The target was gamma-glutamylcyclotransferase from Pentatominae: MARKKKYLYFAYCVNMLSSRMECCVDKNIVRKGHAKLDGYKLLFGSYNEEWEGCLPTIAKSCCSDDVVWGVLWEVDESVKPRLDRLQGVGNKIYEQCEVEVNVFKSSSAARAMTYRLAKRPLSPILYRDLHPRLRYRPSKLYLEEMVKGAAESGLPTFYLKKLKNIAHNGYGKGTGEISVAIL

The starting binder was a nanobody, numbered sequentially along its chain: QVQLQESGGGSVQAGGSLTLSCAASGYGGILAVTGWFRQAPGKENEGVAAIATVTGFTTYADSVKGRFTISRDNAKDTVYLRMNSLKPEDTAIYYCASGLFFRLSLGGYKYWGQGTQVTVSS

Predicted complex (target, then binder):
Amino acid sequence: MARKKKYLYFAYCVNMLSSRMECCVDKNIVRKGHAKLDGYKLLFGSYNEEWEGCLPTIAKSCCSDDVVWGVLWEVDESVKPRLDRLQGVGNKIYEQCEVEVNVFKSSSAARAMTYRLAKRPLSPILYRDLHPRLRYRPSKLYLEEMVKGAAESGLPTFYLKKLKNIAHNGYGKGTGEISVAIL
Amino acid sequence: QVQLQESGGGSVQAGGSLTLSCAASGYGGILAVTGWFRQAPGKENEGVAAIATVTGFTTYADSVKGRFTISRDNAKDTVYLRMNSLKPEDTAIYYCASGLFFRLSLGGYKYWGQGTQVTVSS
């Protein structure tokens, strides 16, 4: 009984894309739908060399109208170490946390596990006295994959537009043409 | 930094077989996917096969399905491409690559090998 425990994972990052979850976590992963996390905002921090840009996180917002949409995955506890590895928990990139989400077209909230950056990103307020060029931005490549996952899962059109409008750093020529010749 | 080294290329007659190897060393990040790509003379790079490091899930280009098999030896950090029923149109430089996405497109593959030549005579 304990070995067949399952839990809900709320994904708001590139893990919204089913092919990524299937390849890296569980080939039989089950999507339970999509949901919104009220009172939270999406932020970017912690530069990642593989993605060549900052990684997403969530934080509680002072604005009650802020919301983060995402995908709910049903995850077997036996594959949780794979998901933790994908999120870099062992290297203290992300840490686990629990949130309460409102399931789309459901009358009930659900408790879900999710991940947030272990190092708190500087807020825009903390950057007031910094040079304007010092900004936490995702790579173009990362953002495009987030948008693909959000679209695949049928997140609301207004939220897709919000994601597409996130400023990125322009980096993300993930074409192999230059990399193949040099590597 | 991840470094990739291909081996196993060579010349064979049509209908023959070859197995390519891609050995990985130098662990700097999460290697989610290993893929094989090829570039024939005068043609664009194309994806051939990919394998997910953790789950072992595989995908193939339509042109090689049923003939090529990608596999991984976790103990040796080595990925193989077994190529059977080879055709002259399989002649190309074959590259292994490690990347972020489970797909056959070039985007998101961060680390690349130097390539190994496969020549198939009719």
């Amino acid at each position: 009984m304990a070995r067949k425990k399952k839990y809900l994972y709320f994904a708001y990052c590139v893990n919204m894309l089913s092919s990524r979850m299937e390849c890296c976590v569980d080939k039989n992963i089950v999507r339970k739908g999509h949901a919104k996390l009220d009172g939270y905002k999406l932020l970017f921090g912690s530069y990642n060399e593989e993605w060549e840009g900052c990684l997403p996180t969530i934080a509680k917002s002072c604005c009650s109208d802020d919301v983060v949409w995402g995908v709910l995955w049903e995850v077997d506890e036996s594959v949780k170490p794979r998901l933790d590895r994908l999120q870099g928990v062992g290297n203290k990139i992300y840490e686990q946390c629990e949130v309460e989400v409102n399931v789309f077209k459901s009358s009930s909230a659900a408790r879900a596990m999710t991940y947030r950056l272990a190092k708190r990103p500087l807020s825009p307020i903390l950057y007031r006295d910094l040079h304007p060029r010092l900004r936490y931005r995702p790579s173009k490549l990362y953002l495009e994959e987030m948008v693909k996952g959000a679209a695949e899962s049928g997140l609301p059109t207004f939220y897709l537009k919000k994601l597409k409008n996130i400023a990125h750093n322009g980096y993300g020529k993930g074409t192999g043409e230059i990399s193949v010749a040099i590597l | 930094q991840v470094q990739l080294q291909e081996s196993g290329g060579g010349s064979v007659q049509a209908g023959g077989s070859l197995t390519l190897s891609c050995a990985a060393s130098g662990y700097g990040g999460i290697l989610a996917v290993t893929g094989w790509f090829r570039q024939a003379p005068g043609k664009e790079n194309e994806g051939v096969a990919a394998i997910a490091t953790v789950t072992g899930f595989t995908t193939y280009a339509d042109s090689v399905k049923g003939r090529f098999t990608i596999s991984r030896d976790n103990a040796k950090d080595t990925v193989y491409l077994r190529m059977n029923s080879l055709k002259p149109e399989d002649t190309a430089i074959y590259y292994c690559a490690s990347g972020l996405f489970f797909r056959l497109s070039l985007g998101g593959y961060k680390y690349w090998g130097q390539g190994t030549q496969v020549t198939v005579s009719s």

All structures and binding outcomes here came from computed predictions, and none was measured.

The first design carried A32G in CDR1, and its predicted effect on binding was unfavorable. The mutation removed a methyl group and allowed the backbone more freedom. Neither this variant nor the starting binder had a reliable pose, so contacts could not explain the difference. The starting binder served as the working design.

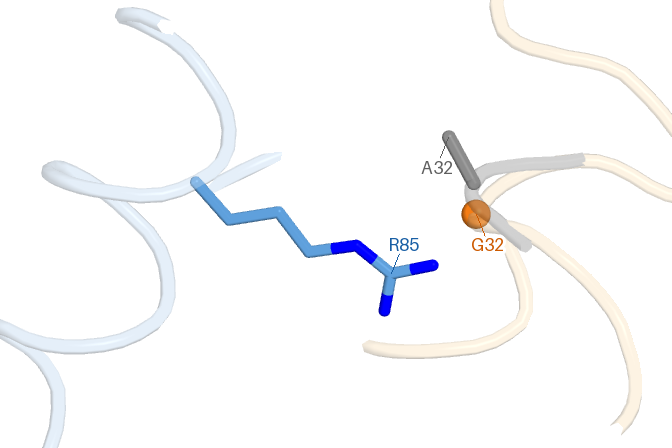
A32G near target R85, with the old binder overlaid on the new pose and, as in all close-ups, the old side chain gray, the new one orange and target residues blue. Only one of the repeated predictions is pictured each time, with dashes for its possible hydrogen bonds; the text counts only contacts that most of the models share.

With T55F in CDR2, the binder was predicted to associate less readily than the working design. A large aromatic ring replaced a small hydroxyl-bearing side chain, but the placement on the target remained uncertain and the cause was unclear. T55 stayed.

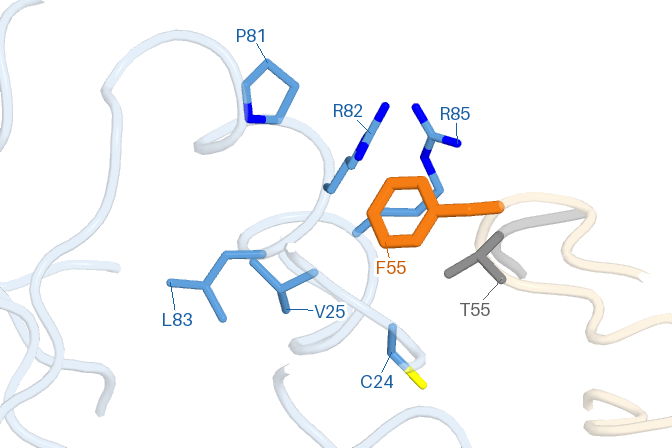
T55F near target C24, V25, R82 and R85, with the old binder overlaid on the new pose.

The variant combining G29S in CDR1 with T55I and F57Y in CDR2 was predicted to bind less tightly than the working design. Again there was no trustworthy pose, and no single mutation could be blamed. All three were dropped.

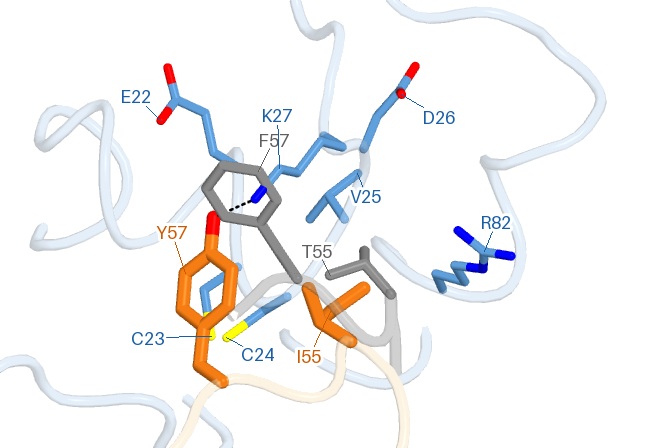
T55I and F57Y beside target residues E22 to K27 and R82.

The next design combined I30G in CDR1, F57G in CDR2 and F102L in CDR3, with a favorable predicted effect on binding. A well-defined pose now appeared. Binder L102 packed against C23 in a target helix, G57 grazed target K27, and G30 made no consistent contact. Shedding bulk may have let the loops settle against the target, though the individual contributions could not be separated. This became the working design.

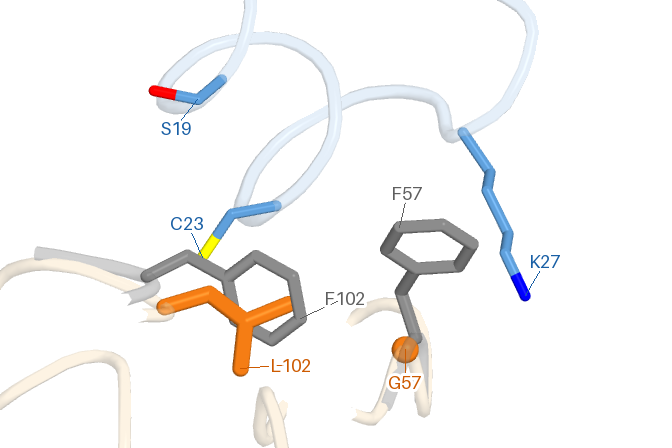
F102L and F57G with target S19, C23 and K27.

Y109H, in CDR3, gave a variant predicted to associate far less readily than the working design. Binder Y109 had made no consistent contact with the target, yet with histidine the pose became unreliable. The contacts did not explain this, although the tyrosine may have supported the shape of its own loop. Y109 was retained.

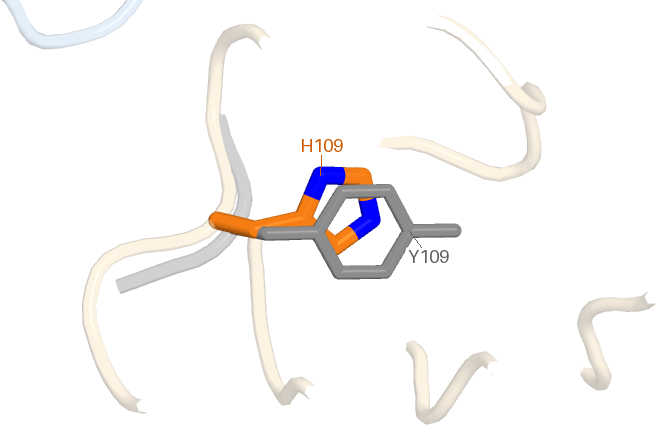
Y109H, with no target residue close enough to be drawn.

A variant with G30F in CDR1 and Y109R and K110D in CDR3 was predicted to bind much less tightly. Of the original residues, only K110 had engaged the target consistently, through a hydrogen bond to the backbone of E49. The variant could not be placed with confidence. Aspartate plausibly suited this acidic target loop poorly, but losing Y109 or adding bulk at position 30 could also have mattered. None was kept.

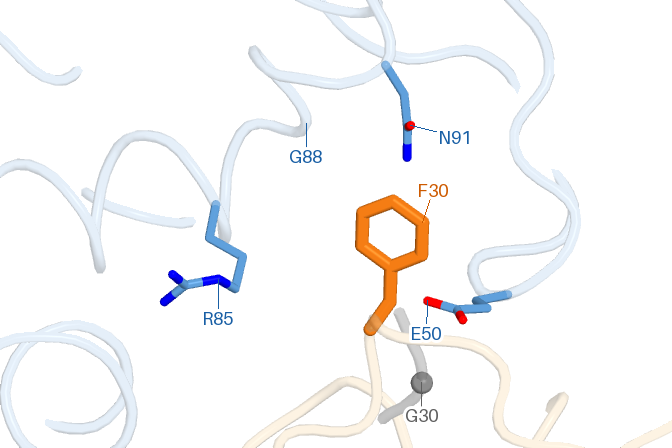
G30F near target E50, R85, G88 and N91, with the variant overlaid on the earlier pose.

For R103S in CDR3, the predicted effect on binding was strongly unfavorable. Binder R103 had formed a salt bridge with E145 in a target helix, despite lying near the like-charged K148. Serine had neither the charge nor the reach for that pairing, and the pose lost its definition. The salt bridge seemed to outweigh any repulsion, and R103 stayed.

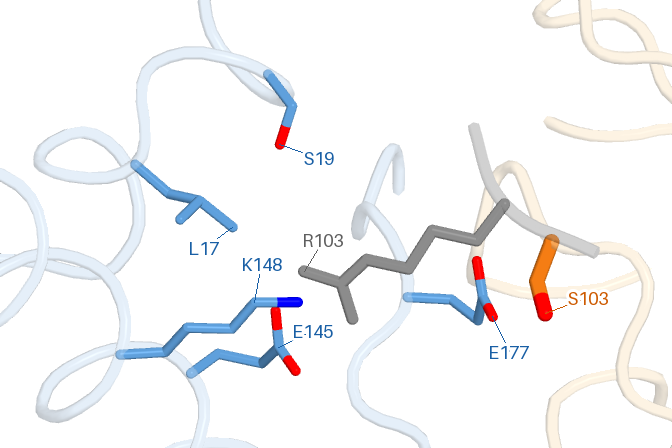
R103S with target L17, S19, E145, K148 and E177.

The L106V variant, also in CDR3, was predicted to associate about as readily as the working design. Leucine had rested against target I178, whereas the shorter valine only brushed target G174 and G176. That particular packing therefore appeared dispensable, at least with another nonpolar residue in place. With no clear gain, L106 remained.

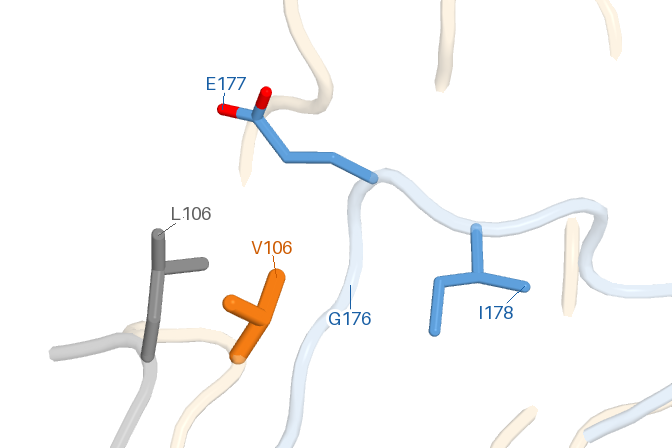
L106V beside target G176, E177 and I178.

With F101Y in CDR3, the binder was predicted to hold the target far less tightly. F101 had nestled against target W51, L141 and E145, and with tyrosine no dependable pose remained. Since the only addition was a hydroxyl, the site probably lacked either room or a hydrogen-bonding partner for it. The mutation was discarded.

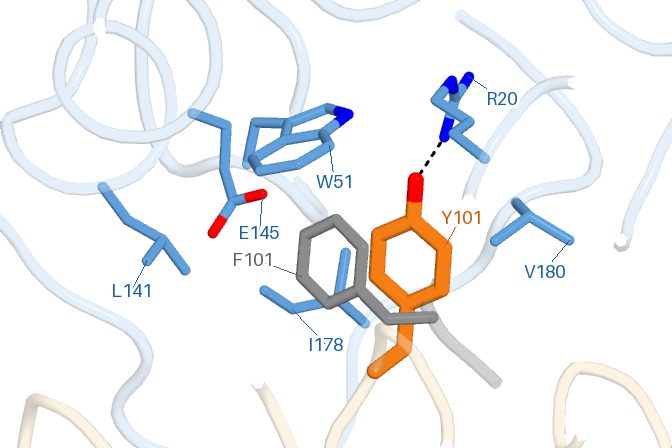
F101Y with target R20, W51, L141, E145, I178 and V180.

T55L in CDR2 had a strongly unfavorable predicted effect on binding. In the working design, T55 hydrogen-bonded to the backbone of target C23 and packed against C23 and C24. Leucine left the pose uncertain. Like the phenylalanine and isoleucine tried earlier, it was larger and had no hydroxyl, suggesting that the position called for a small hydrogen-bond donor. T55 was kept.

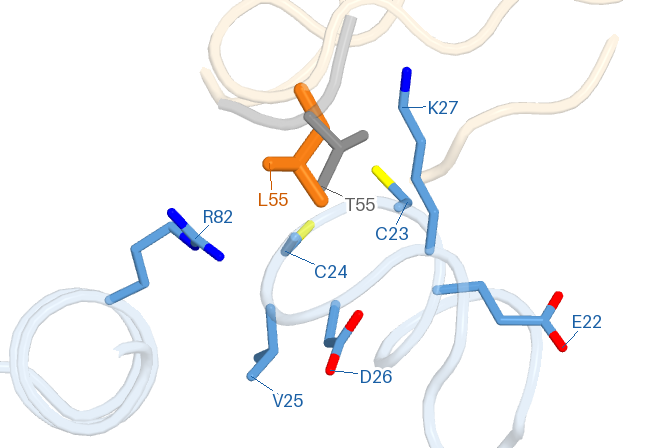
T55L beside target residues E22 to K27 and R82.

The L106D variant in CDR3 was predicted to associate much less readily than the working design. A carboxylate replaced the side chain that had packed against target I178, and the binder no longer had a clear placement. Given that valine had been tolerated, the likely problem was a negative charge on a nonpolar patch, more than the shorter side chain. L106 stayed.

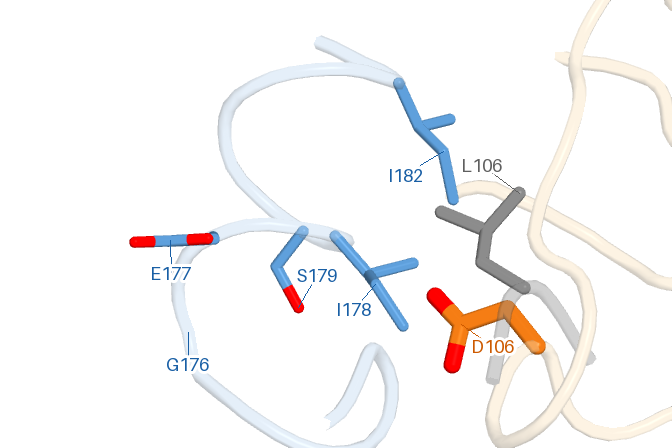
L106D with target G176, E177, I178, S179 and I182.

With A32P in CDR1, the binder was predicted to bind more tightly than the working design. Alanine had only skimmed target C23 and C24, while proline packed against C24. Elsewhere, binder K110 gained a salt bridge with target E52, and binder Y111 a hydrogen bond to target E50. Proline may have added nonpolar surface and stiffened the loop, consistent with the opposite result for glycine in the starting binder. This became the working design.

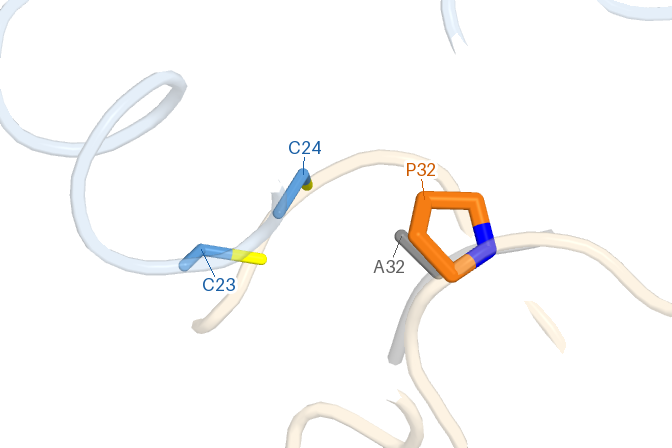
A32P with target C23 and C24.

For K110N in CDR3, the predicted effect on binding was strongly unfavorable. The lysine had lain against target E50 and paired with E52, and with the shorter, neutral asparagine the pose became unreliable. Together with the earlier variant containing K110D, this suggested that the acidic stretch favored a long, positive side chain. K110 was retained.

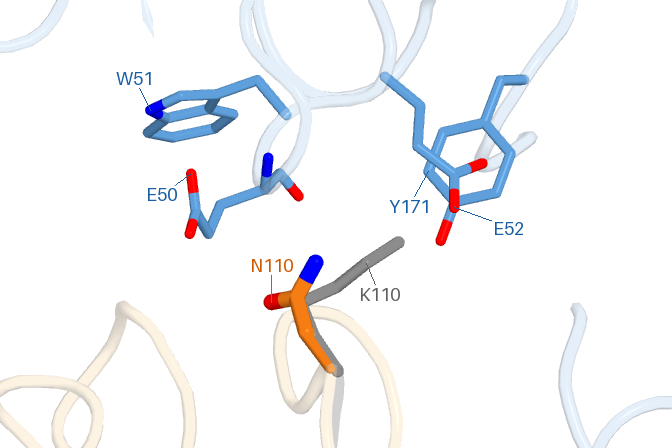
K110N near target E50, W51, E52 and Y171, with the variant overlaid on the earlier pose.

The L100F variant in CDR3 was predicted to associate more readily than the working design. Leucine had packed against target W51. Phenylalanine kept that contact and reached E50 and L141, while its backbone hydrogen-bonded to target R20. Binder P32 and V33 gained packing on target C23, and binder V54 on C24. In exchange, binder F101 lost its packing on L141 and K110 its salt bridge with E52. The broader ring probably filled the space beside W51 better, and this became the working design.

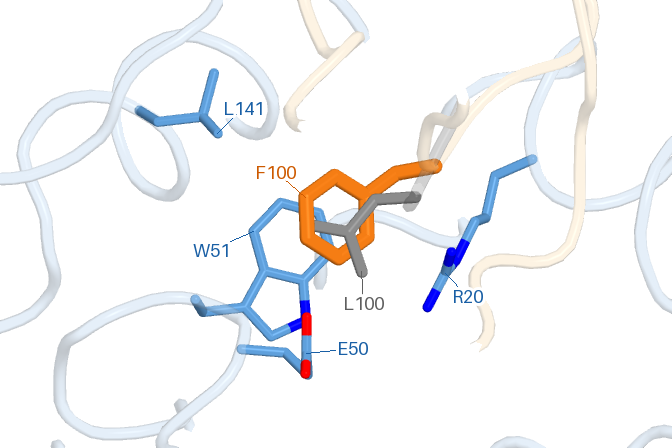
L100F with target R20, E50, W51 and L141.

With G108E in CDR3, the binder was predicted to bind far less tightly than the working design. Glycine had lightly touched target L141, E145 and G174. Glutamate formed a salt bridge with target K173 but sat near the like-charged E145, and the pose shifted. Binder F101 and K110 regained packing on target L141 and E50, respectively, but binder P32 and V33 lost target C23, and binder T55 lost target D26. Added bulk and repulsion probably outweighed the new salt bridge, so G108 stayed.

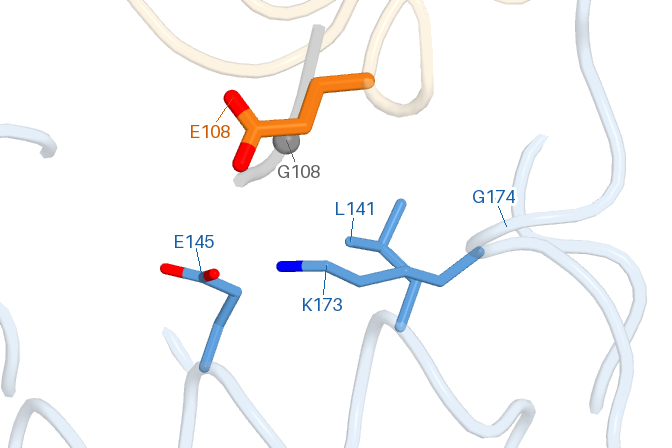
G108E with target L141, E145, K173 and G174.

The best design carried I30G, A32P, F57G, L100F and F102L. It had a confident modelled interface and was predicted to bind far better than the starting binder: QVQLQESGGGSVQAGGSLTLSCAASGYGGGLPVTGWFRQAPGKENEGVAAIATVTGGTTYADSVKGRFTISRDNAKDTVYLRMNSLKPEDTAIYYCASGFFLRLSLGGYKYWGQGTQVTVSS

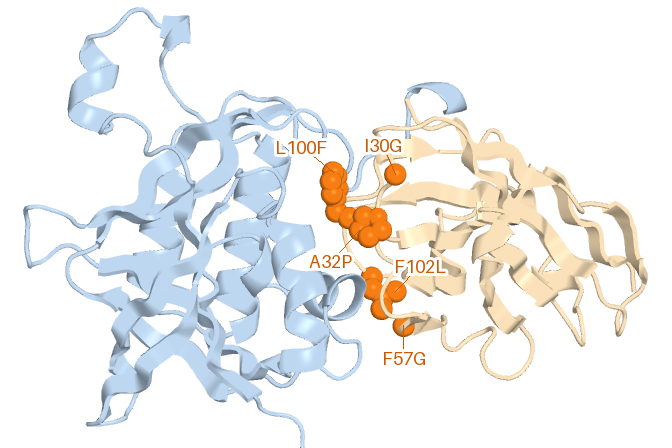
The final complex, with the target pale blue, the binder pale orange and side chains that differ from the start as orange spheres.

Overall, the predictions favored an aromatic pair at the center of CDR3. Binder F100 covered target E50, W51 and L141, while F101 lay against target V14, L17, S19, R20, W51 and E145. Around target C23 and C24, they favored compact nonpolar residues, with binder P32, V33, A52, V54 and L102 providing the packing, although only proline was tested on its own. Binder L102 also made a backbone hydrogen bond with target S19, and the small, polar T55 bonded to the backbone of target E22 and C23.

The acidic parts of the target were best matched by long, positive side chains, with binder R103 paired with E145 and binder K110 with E50, which also hydrogen-bonded to binder Y111. Position 106, near target I178, accepted leucine or valine. The predictions argued against adding a hydroxyl at binder position 101, placing larger nonpolar residues at 55, introducing acids at 106 or 108, removing the charge at 103 or 110, and replacing Y109, even though it made no consistent contact with the target.